The target was the nucleoside triphosphatase YtkD from Staphylococcus.

Target sequence: MKFTDSHHQTVVLEFKNHHDEQNGEHVLALPIYNQNLVLTRHKDRGIEFPGGKREINESSQEAVQRELYEETGSTIDALYYIAQYEVQGQSHCFKKDVYVVFVDQIEDKTYYHETYGPILTKSLDTIKDDEKSYLLNDPAILACVERMKELGFYQS

Starting nanobody, numbered sequentially along the chain: QVQLVESGGGVVQPGRSLRLSCAASGSISGIFTMGWYRQAPGKQRELVASITILTGLANYADSVKGRFTISRDNSKNTMYLQMNSLKPEDTAVYYCYALLFVPGPGIKMQIDDYWGQGTQVTVSS

Structure prediction before any mutation:
């Protein structure tokens, strides 16, 4: 599937499964806890899904676990590799691995790195537009949320 | 292990109907969603329809809404796709799929998917 993001970049989305190669440079978590989405408030960007860059010698699954915990205090019960998307910029391209995550526990931490910790919501529609990170309106990310509902992981 | 066996594909004229079947066998107790994907030549595999096992809630791709109906027969562990008002653009290999929770290493669960071998549907005049 092809999209144009808010920065006029081409985004190519492919839906995946756990048998596919998970080779993204970045990761994104679509976390679910007690029928709620687990979001975070990024200090600079606003409310968004947890994620970040994969570190050297870190698998994509290790990266999503680390970023999710750092930003929200959430631990993982189960995960599913639902998609990969590529952002095709003028000077660079990068791939992002997308995981549906069933959260085990949300720990109350004193420090969340680049975020203010977890935000639970039943639906993205309840988030005020002026509080949303530009990433939360990304067509590729919204397509992944819709696929998550279509596959029965989550109902809003 | 889960095994998925499709049947019911074929060649039909536009406007006609087909019914696909998918029989599930093996370690099926963890299945929470079943459904159908399709892949046309040179296209990505796309989700056509899904059904949630516990609730019976069905989802459809926009391109098939109102024409296709997914259903289950719990007594036979069989899922069906009724395809009405078929169009040439419905021509594809149709795959049955299932999503399930399985035991992971240690005490954690994993989410796994299984796929049938596919059945060809050809809609041509």
């Amino acid at each position: 599937m092809k999209f144009t993001d808010s920065h006029h970049q081409t985004v190519v989305l492919e839906f995946k499964n756990h048998h596919d190669e998970q080779n993204g440079e970045h990761v994104l978590a679509l976390p679910i806890y007690n029928q709620n989405l687990v979001l975070t408030r990024h200090k600079d960007r606003g409310i968004e899904f947890p994620g970040g860059k994969r570190e050297i010698n870190e698998s994509s699954q290790e990266a999503v676990q680390r970023e999710l915990y750092e930003e929200t205090g959430s631990t993982i019960d189960a995960l599913y590799y639902i998609a990969q998307y590529e952002v095709q910029g003028q000077s660079h391209c990068f791939k992002k691995d997308v995981y549906v995550v069933f959260v085990d526990q949300i720990e109350d931490k004193t420090y969340y790195h680049e975020t203010y910790g977890p935000i639970l919501t039943k639906s993205l529609d309840t988030i005020k537009d002026d509080e949303k990170s530009y990433l939360l309106n990304d067509p590729a990310i919204l397509a992944c949320v819709e696929r998550m509902k279509e596959l029965g992981f989550y109902q809003s | 292990q889960v095994q998925l066996v499709e049947s019911g594909g074929g060649v039909v004229q536009p406007g006609r109907s087909l019914r696909l079947s998918c029989a599930a066998s093996g370690s099926i107790s963890g299945i929470f969603t079943m459904g159908w994907y399709r892949q046309a030549p040179g296209k990505q595999r796309e989700l056509v329809a899904s059904i949630t096992i516990l609730t019976g809630l069905a989802n459809y791709a926009d391109s098939v809404k109102g024409r296709f109906t997914i259903s289950r027969d719990n007594s036979k562990n069989t899922m069906y796709l009724q395809m009405n008002s078929l169009k040439p653009e419905d021509t594809a290999v149709y795959y049955c799929y299932a999503l399930l929770f399985v035991p992971g290493p240690g005490i954690k669960m994993q989410i796994d998917d299984y796929w049938g071998q596919g059945t060809q549907v050809t809609v041509s005049s």

Every structure and effect described here was computed by prediction, not measured.

The first mutant, T52L+D113N, changed the binder's Thr52 in CDR2, which grazed target Gly152, and Asp113 in CDR3, which lay against target Asn17 and hydrogen-bonded to Tyr80. The pair was evaluated for its effect on binding, and the prediction was strongly unfavorable. No reliable bound arrangement emerged, so there were no new contacts to inspect. The lost charge or the bulkier leucine could have been responsible.

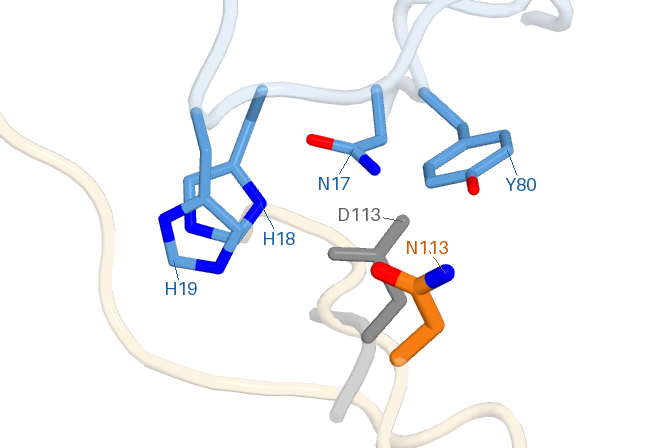
D113N beside target Asn17, His18, His19 and Tyr80, with the old side chain gray, the new one orange and target residues blue. In every panel, a dashed line is a polar contact in that particular model; the text counts only contacts that most of the models share.

T52A+L99V, also made from the starting sequence, shortened both Thr52 and the binder's Leu99, a CDR3 residue resting on target Tyr80, Leu151 and Phe153. It was expected to weaken binding greatly. Again the binder could not be placed with confidence. Valine may have been too short to reach that hydrophobic cluster, although the alanine could also have contributed.

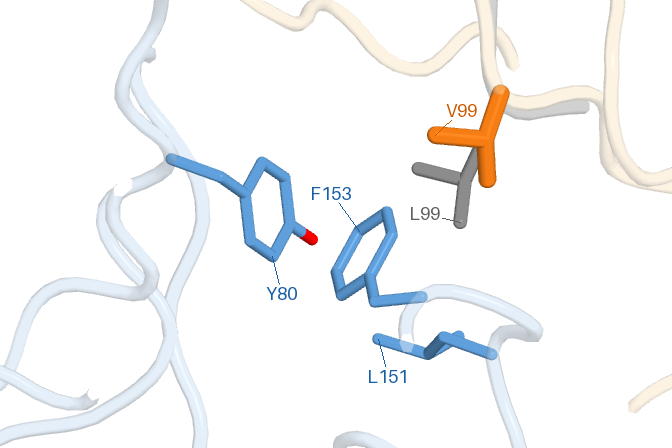
L99V with target Tyr80, Leu151 and Phe153.

I111W enlarged a CDR3 isoleucine that sat among target Ala78, Tyr80, Phe102 and Phe153. Edited this way, the binder was predicted to bind less strongly. Tryptophan kept the aromatic partners but lost Ala78, and binder Phe101 came away from target Phe102. The large ring probably fitted this site poorly and disturbed its neighbors.

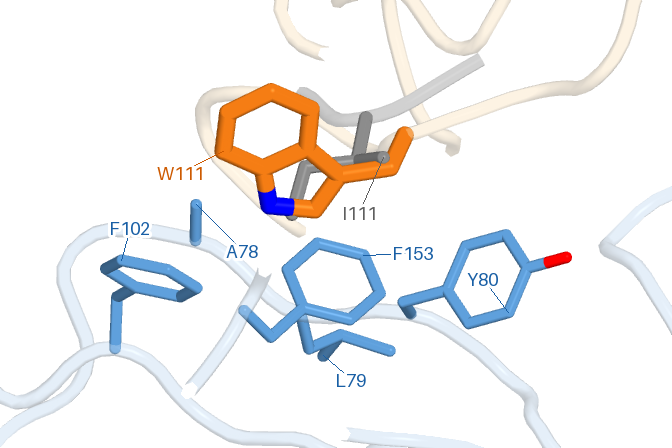
I111W with target Ala78, Tyr80, Phe102 and Phe153.

M109Y replaced a CDR3 methionine that only brushed target Asp77 and Ala78. Predicted binding improved relative to the start, and this mutant became the working design. The new Tyr109 packed against target Ala78 and formed backbone-to-backbone hydrogen bonds with Asp77 and Leu79, while binder Ile107 reached target Gln65. Tyrosine readily adopts an extended backbone, so it may have helped CDR3 pair with this target strand.

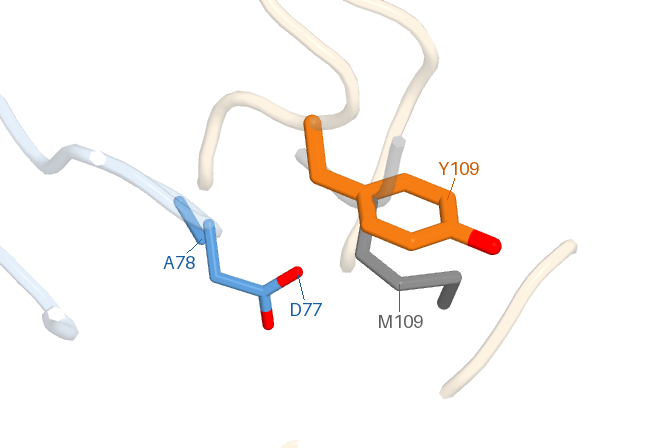
M109Y with target Asp77 and Ala78.

T33F+I111R altered the binder's Thr33 in CDR1, hydrogen-bonded to the backbone of target Leu151, and Ile111, which combined its hydrophobic contacts with a backbone bond to target Leu79. In the model, the pair rendered the binder far less sticky. No dependable complex was obtained. Phenylalanine lacks threonine's hydroxyl and arginine brings charge to a nonpolar patch, so either could have been costly.

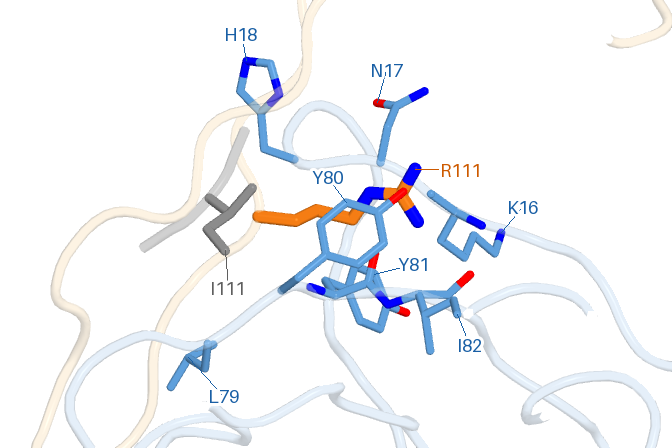
I111R, with the mutant laid onto the earlier design's pose, near target His18, Leu79, Tyr80 and Tyr81.

Y109L exchanged the binder tyrosine lying along target Asp77, Ala78 and Leu79. When its effect on binding was computed, the call was unfavorable. Leucine retained the Ala78 contact and the backbone bond to Asp77, but not the bond to Leu79. Binder Phe32 and Leu99 also lost some packing. This suggested that a side chain can influence bonds made entirely by the backbone.

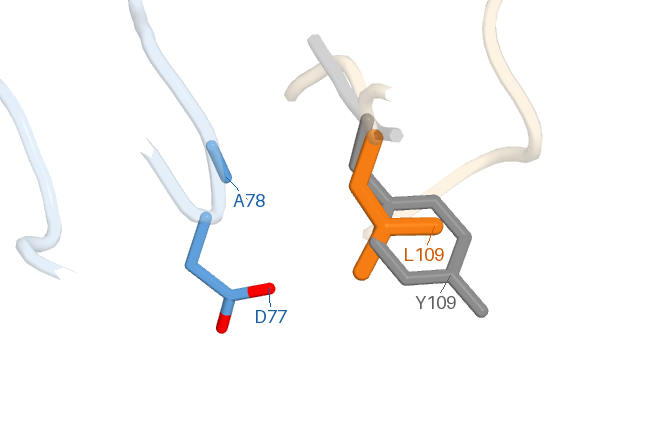
Y109L with target Asp77 and Ala78.

Y109I+Q110Y changed the same tyrosine along with binder Gln110, which skimmed target Gln61 and Leu79. The combination was expected to weaken binding. The new Tyr110 leaned on target His18, but isoleucine, like leucine before it, lacked the backbone bond to target Leu79. That shared loss pointed toward position 109, without clearing its neighbor.

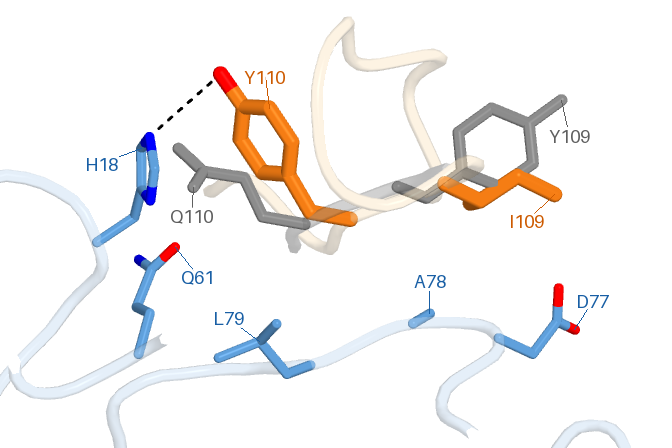
Y109I+Q110Y with target His18, Gln61, Asp77, Ala78 and Leu79.

G30S+Q110L revisited that lightly engaged glutamine and changed binder Gly30, a CDR1 residue with no lasting contact. With these substitutions the binder was predicted to bind more strongly, and both joined the working design. Binder Leu110 settled on target Leu79, and binder Ile107 traded target Gln65 for Ile76. Because the new serine made no consistent contact, leucine packing against leucine was the likelier cause, though it was not tested alone.

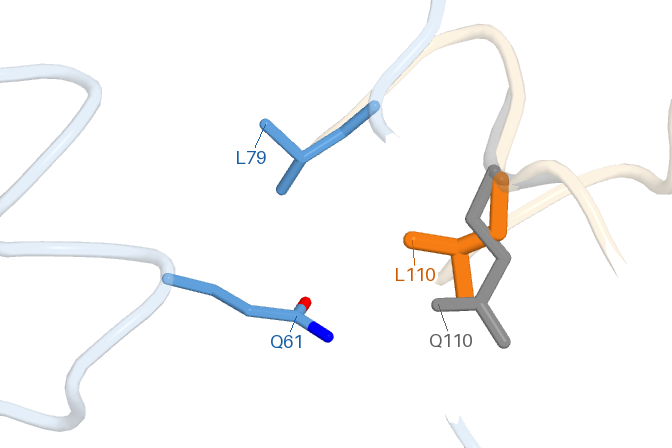
Q110L with target Gln61 and Leu79.

T52V+D112I replaced binder Thr52, still scarcely touching target Gly152, and binder Asp112, which hydrogen-bonded to target His18 and His19. The computed binding call was a large improvement over the working design, and both were carried forward. Valine packed against Gly152, and isoleucine stayed against His18 without the hydrogen bonds. Next door, binder Asp113 gained backbone-mediated bonds with that histidine. Nonpolar packing may have suited both spots better, but the credit could not be divided.

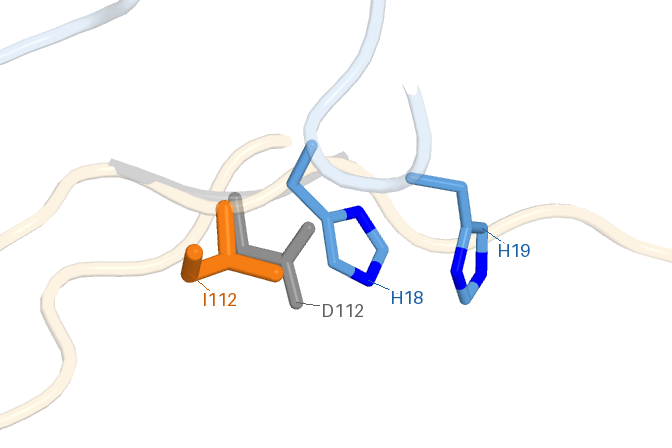
D112I with target His18 and His19.

N59K put a positive charge in place of a CDR2 asparagine resting on target Glu150. It left the modelled binder less sticky toward the target. Lysine formed no salt bridge and merely grazed target Lys149 and Glu150, while binder Leu47 lost its hold on target Arg147 and Leu151. Positive residues on this helix may have offset any attraction to the glutamate.

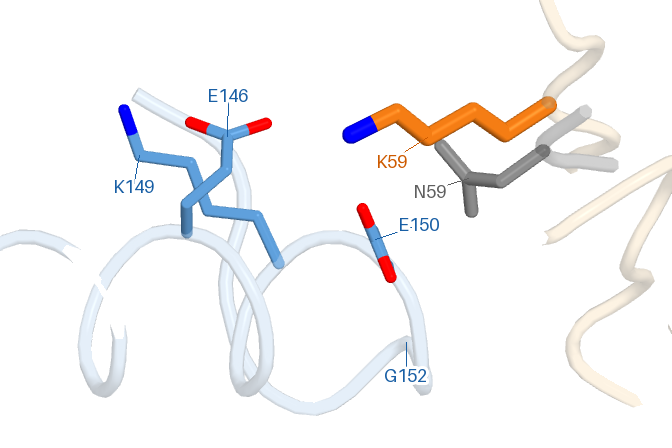
N59K with target Glu146, Lys149, Glu150 and Gly152.

F32Y+I107W enlarged binder Phe32, which contacted target Phe102, Gly152 and Phe153, and binder Ile107, which now contacted target Gln65, Ile76 and Leu79. The predicted effect on binding was judged unfavorable. Both kept their partners, and the tyrosine added a hydrogen bond to the Gly152 backbone while the tryptophan reached target Gln61. Binder Asp113 did lose packing with target His18, but the contacts offered no clear explanation.

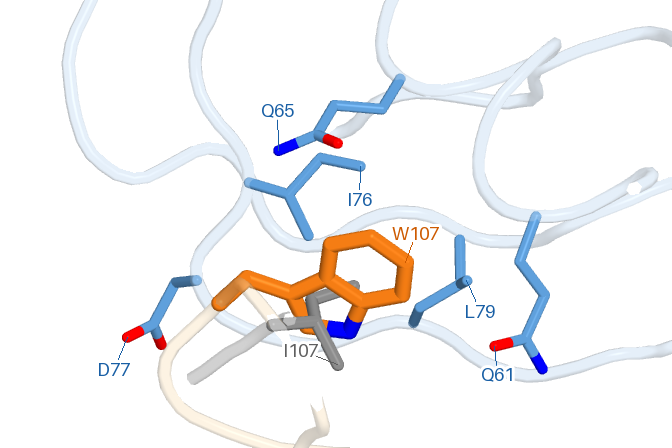
I107W with target Gln61, Gln65, Ile76 and Leu79.

I107L moved the branch point of the same isoleucine, over target Gln65, Ile76 and Leu79. It was expected to leave binding about as it was, and the working design kept isoleucine. Leucine met the same partners, suggesting that either aliphatic shape of this size could serve.

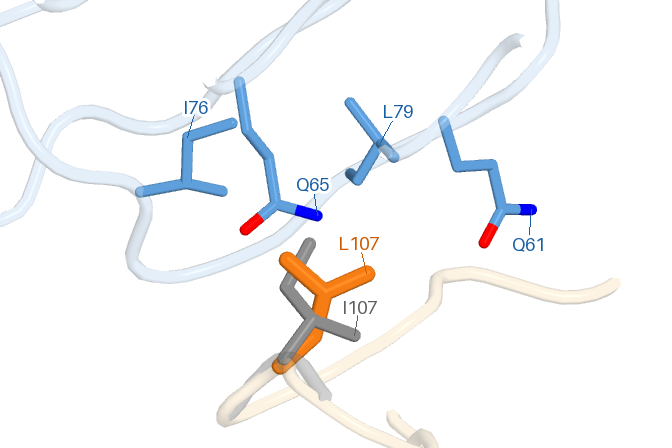
I107L with target Gln65, Ile76 and Leu79.

L57H+Y109E changed binder Leu57 in CDR2, which lay against target Gln155, and the strand-pairing Tyr109. So edited, the binder was predicted to bind far less strongly. Histidine kept the Gln155 contact and added a hydrogen bond, whereas glutamate lost the backbone bonds and the packing on target Ala78. Repulsion from target Asp77 plausibly broke the pairing, although the two substitutions were not separated.

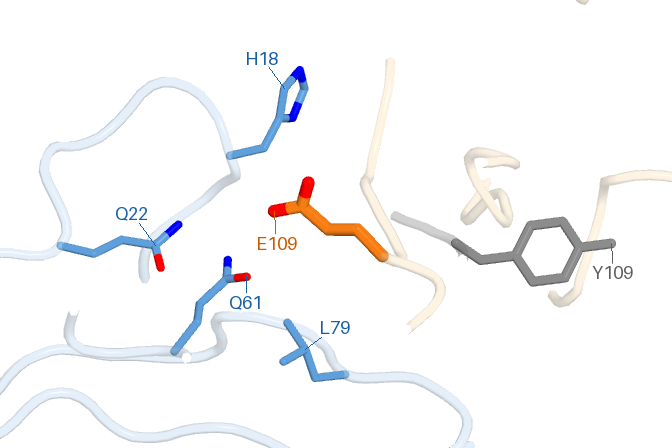
Y109E, with the old binder laid onto the new pose, near target His18, Gln22, Gln61 and Leu79.

N59L+I111F replaced binder Asn59, next to target Glu150, and binder Ile111 in the hydrophobic patch. Computed binding was weakened relative to the working design. Leucine still touched Glu150, and phenylalanine kept the backbone bond to target Leu79 but, like tryptophan earlier, lost target Ala78. Binder Leu47 also shed the same contacts as with N59K, so either position might have been at fault.

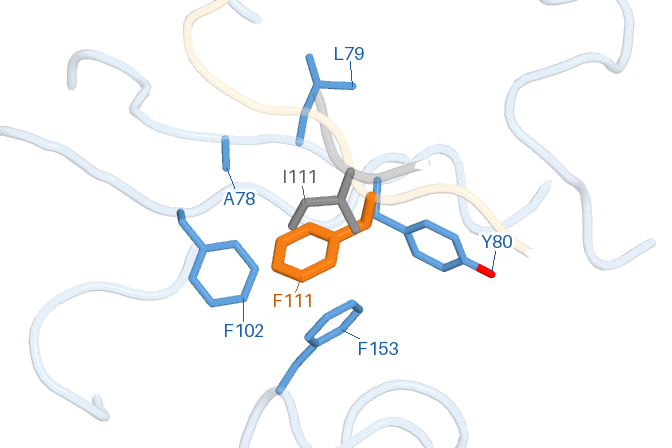
I111F with target Ala78, Leu79, Tyr80, Phe102 and Phe153.

L57G removed the binder side chain that rested on target Gln155. In the prediction, this made the binder no more or less sticky, and it was not adopted. Glycine had no persistent contact, which implied that packing near the end of the target chain contributed little.

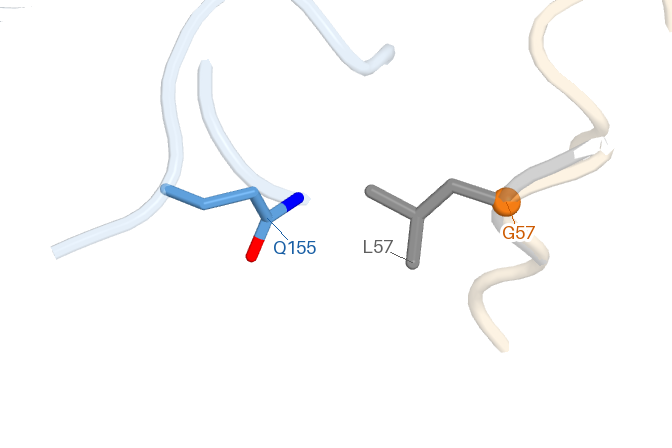
L57G with target Gln155.

L57M+Y97H changed that leucine together with binder Tyr97, which hydrogen-bonded to target Tyr80 and touched Leu151. The pair was evaluated for predicted binding, and the call was neutral, leaving the working design unchanged. Methionine reached target Gly152 as well as Gln155, while histidine made no stable contact. Binder Asp113 picked up a hydrogen bond to target Tyr80, perhaps compensating.

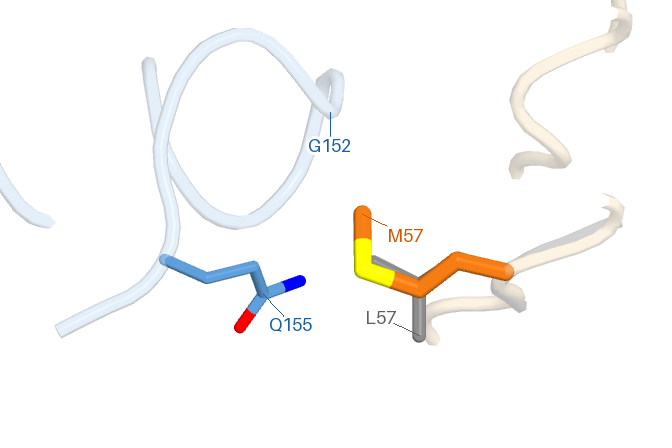
L57M with target Gly152 and Gln155.

F32N+I107V shrank binder Phe32, on target Phe102, Gly152 and Phe153, and binder Ile107, on target Gln65, Ile76 and Leu79. It was expected to weaken binding severely. Asparagine held none of its predecessor's partners, valine kept only Ile76, and binder Thr33 and Leu47 lost contacts with the target helix. Reduced hydrophobic burial at one or both sites was the probable reason.

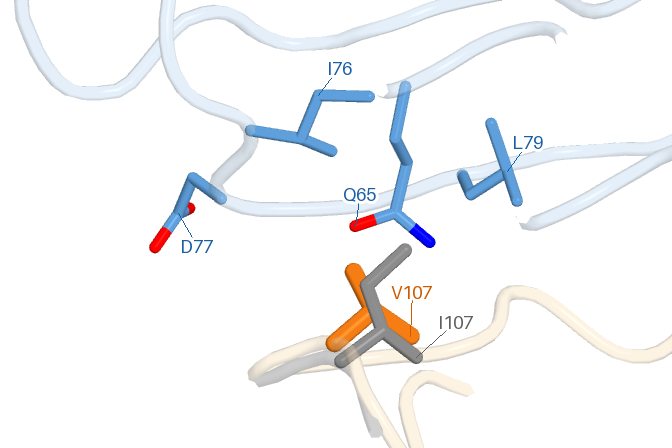
I107V with target Gln65, Ile76 and Leu79.

Y97N changed only the binder tyrosine that met target Tyr80 and Leu151. Modelled binding was essentially unchanged relative to the working design, which was retained. Asparagine lost both contacts, and binder Thr33 lost its bond to the Leu151 backbone, but binder Asp113 again bonded to Tyr80. As with histidine here, a neighbor appeared able to take over part of the tyrosine's role.

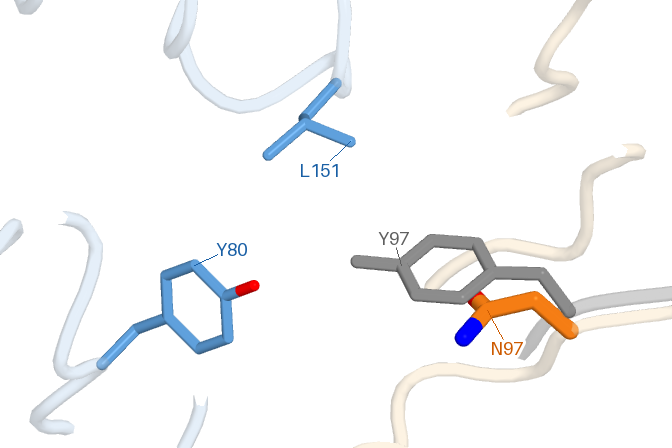
Y97N with target Tyr80 and Leu151.

The best design overall carried G30S+T52V+M109Y+Q110L+D112I. It had a confidently modelled interface and was predicted to bind far better than the starting nanobody.

Final sequence: QVQLVESGGGVVQPGRSLRLSCAASGSISSIFTMGWYRQAPGKQRELVASIVILTGLANYADSVKGRFTISRDNSKNTMYLQMNSLKPEDTAVYYCYALLFVPGPGIKYLIIDYWGQGTQVTVSS

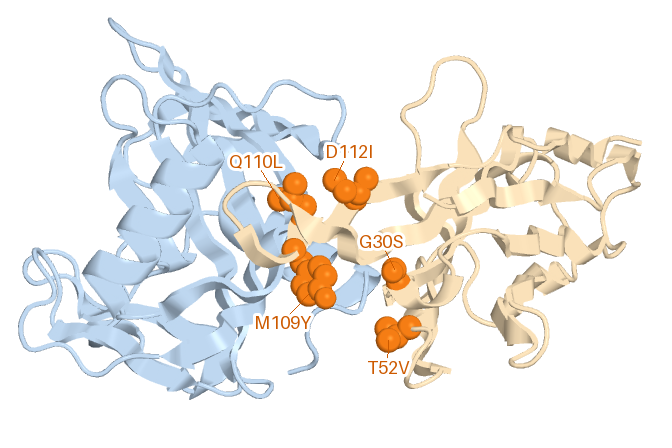
The whole final complex, with the target pale blue, the binder pale orange and side chains that differ from the start as orange spheres.

Taken together, the predictions favored a binder whose CDR3 paired with the target strand from Asp77 to Leu79 and covered the nonpolar surface beside it. On the binder, that meant tyrosine at 109, the only substitution to help on its own, isoleucine or leucine at 107, leucine at 110 and isoleucine at 111. Binder Phe32 and Leu99 completed the cover over target Tyr80, Phe102, Leu151 and Phe153. The best model also placed binder Val52 on target Gly152, binder Asn59 on target Glu150, and binder Ile112 and Asp113 on target His18. Support for binder positions 32, 52, 99, 110, 112 and 113 came only from paired substitutions and was less certain.

Binder positions 57 and 97 tolerated much smaller residues. The predictions disfavored aromatic rings at 111, leucine at 109 and lysine at 59, as well as mutants that included a charge at 109 or 111 or a smaller side chain at 32 or 99. Overall, they favored intact backbone pairing and hydrophobic side chains sized to their sites over added bulk.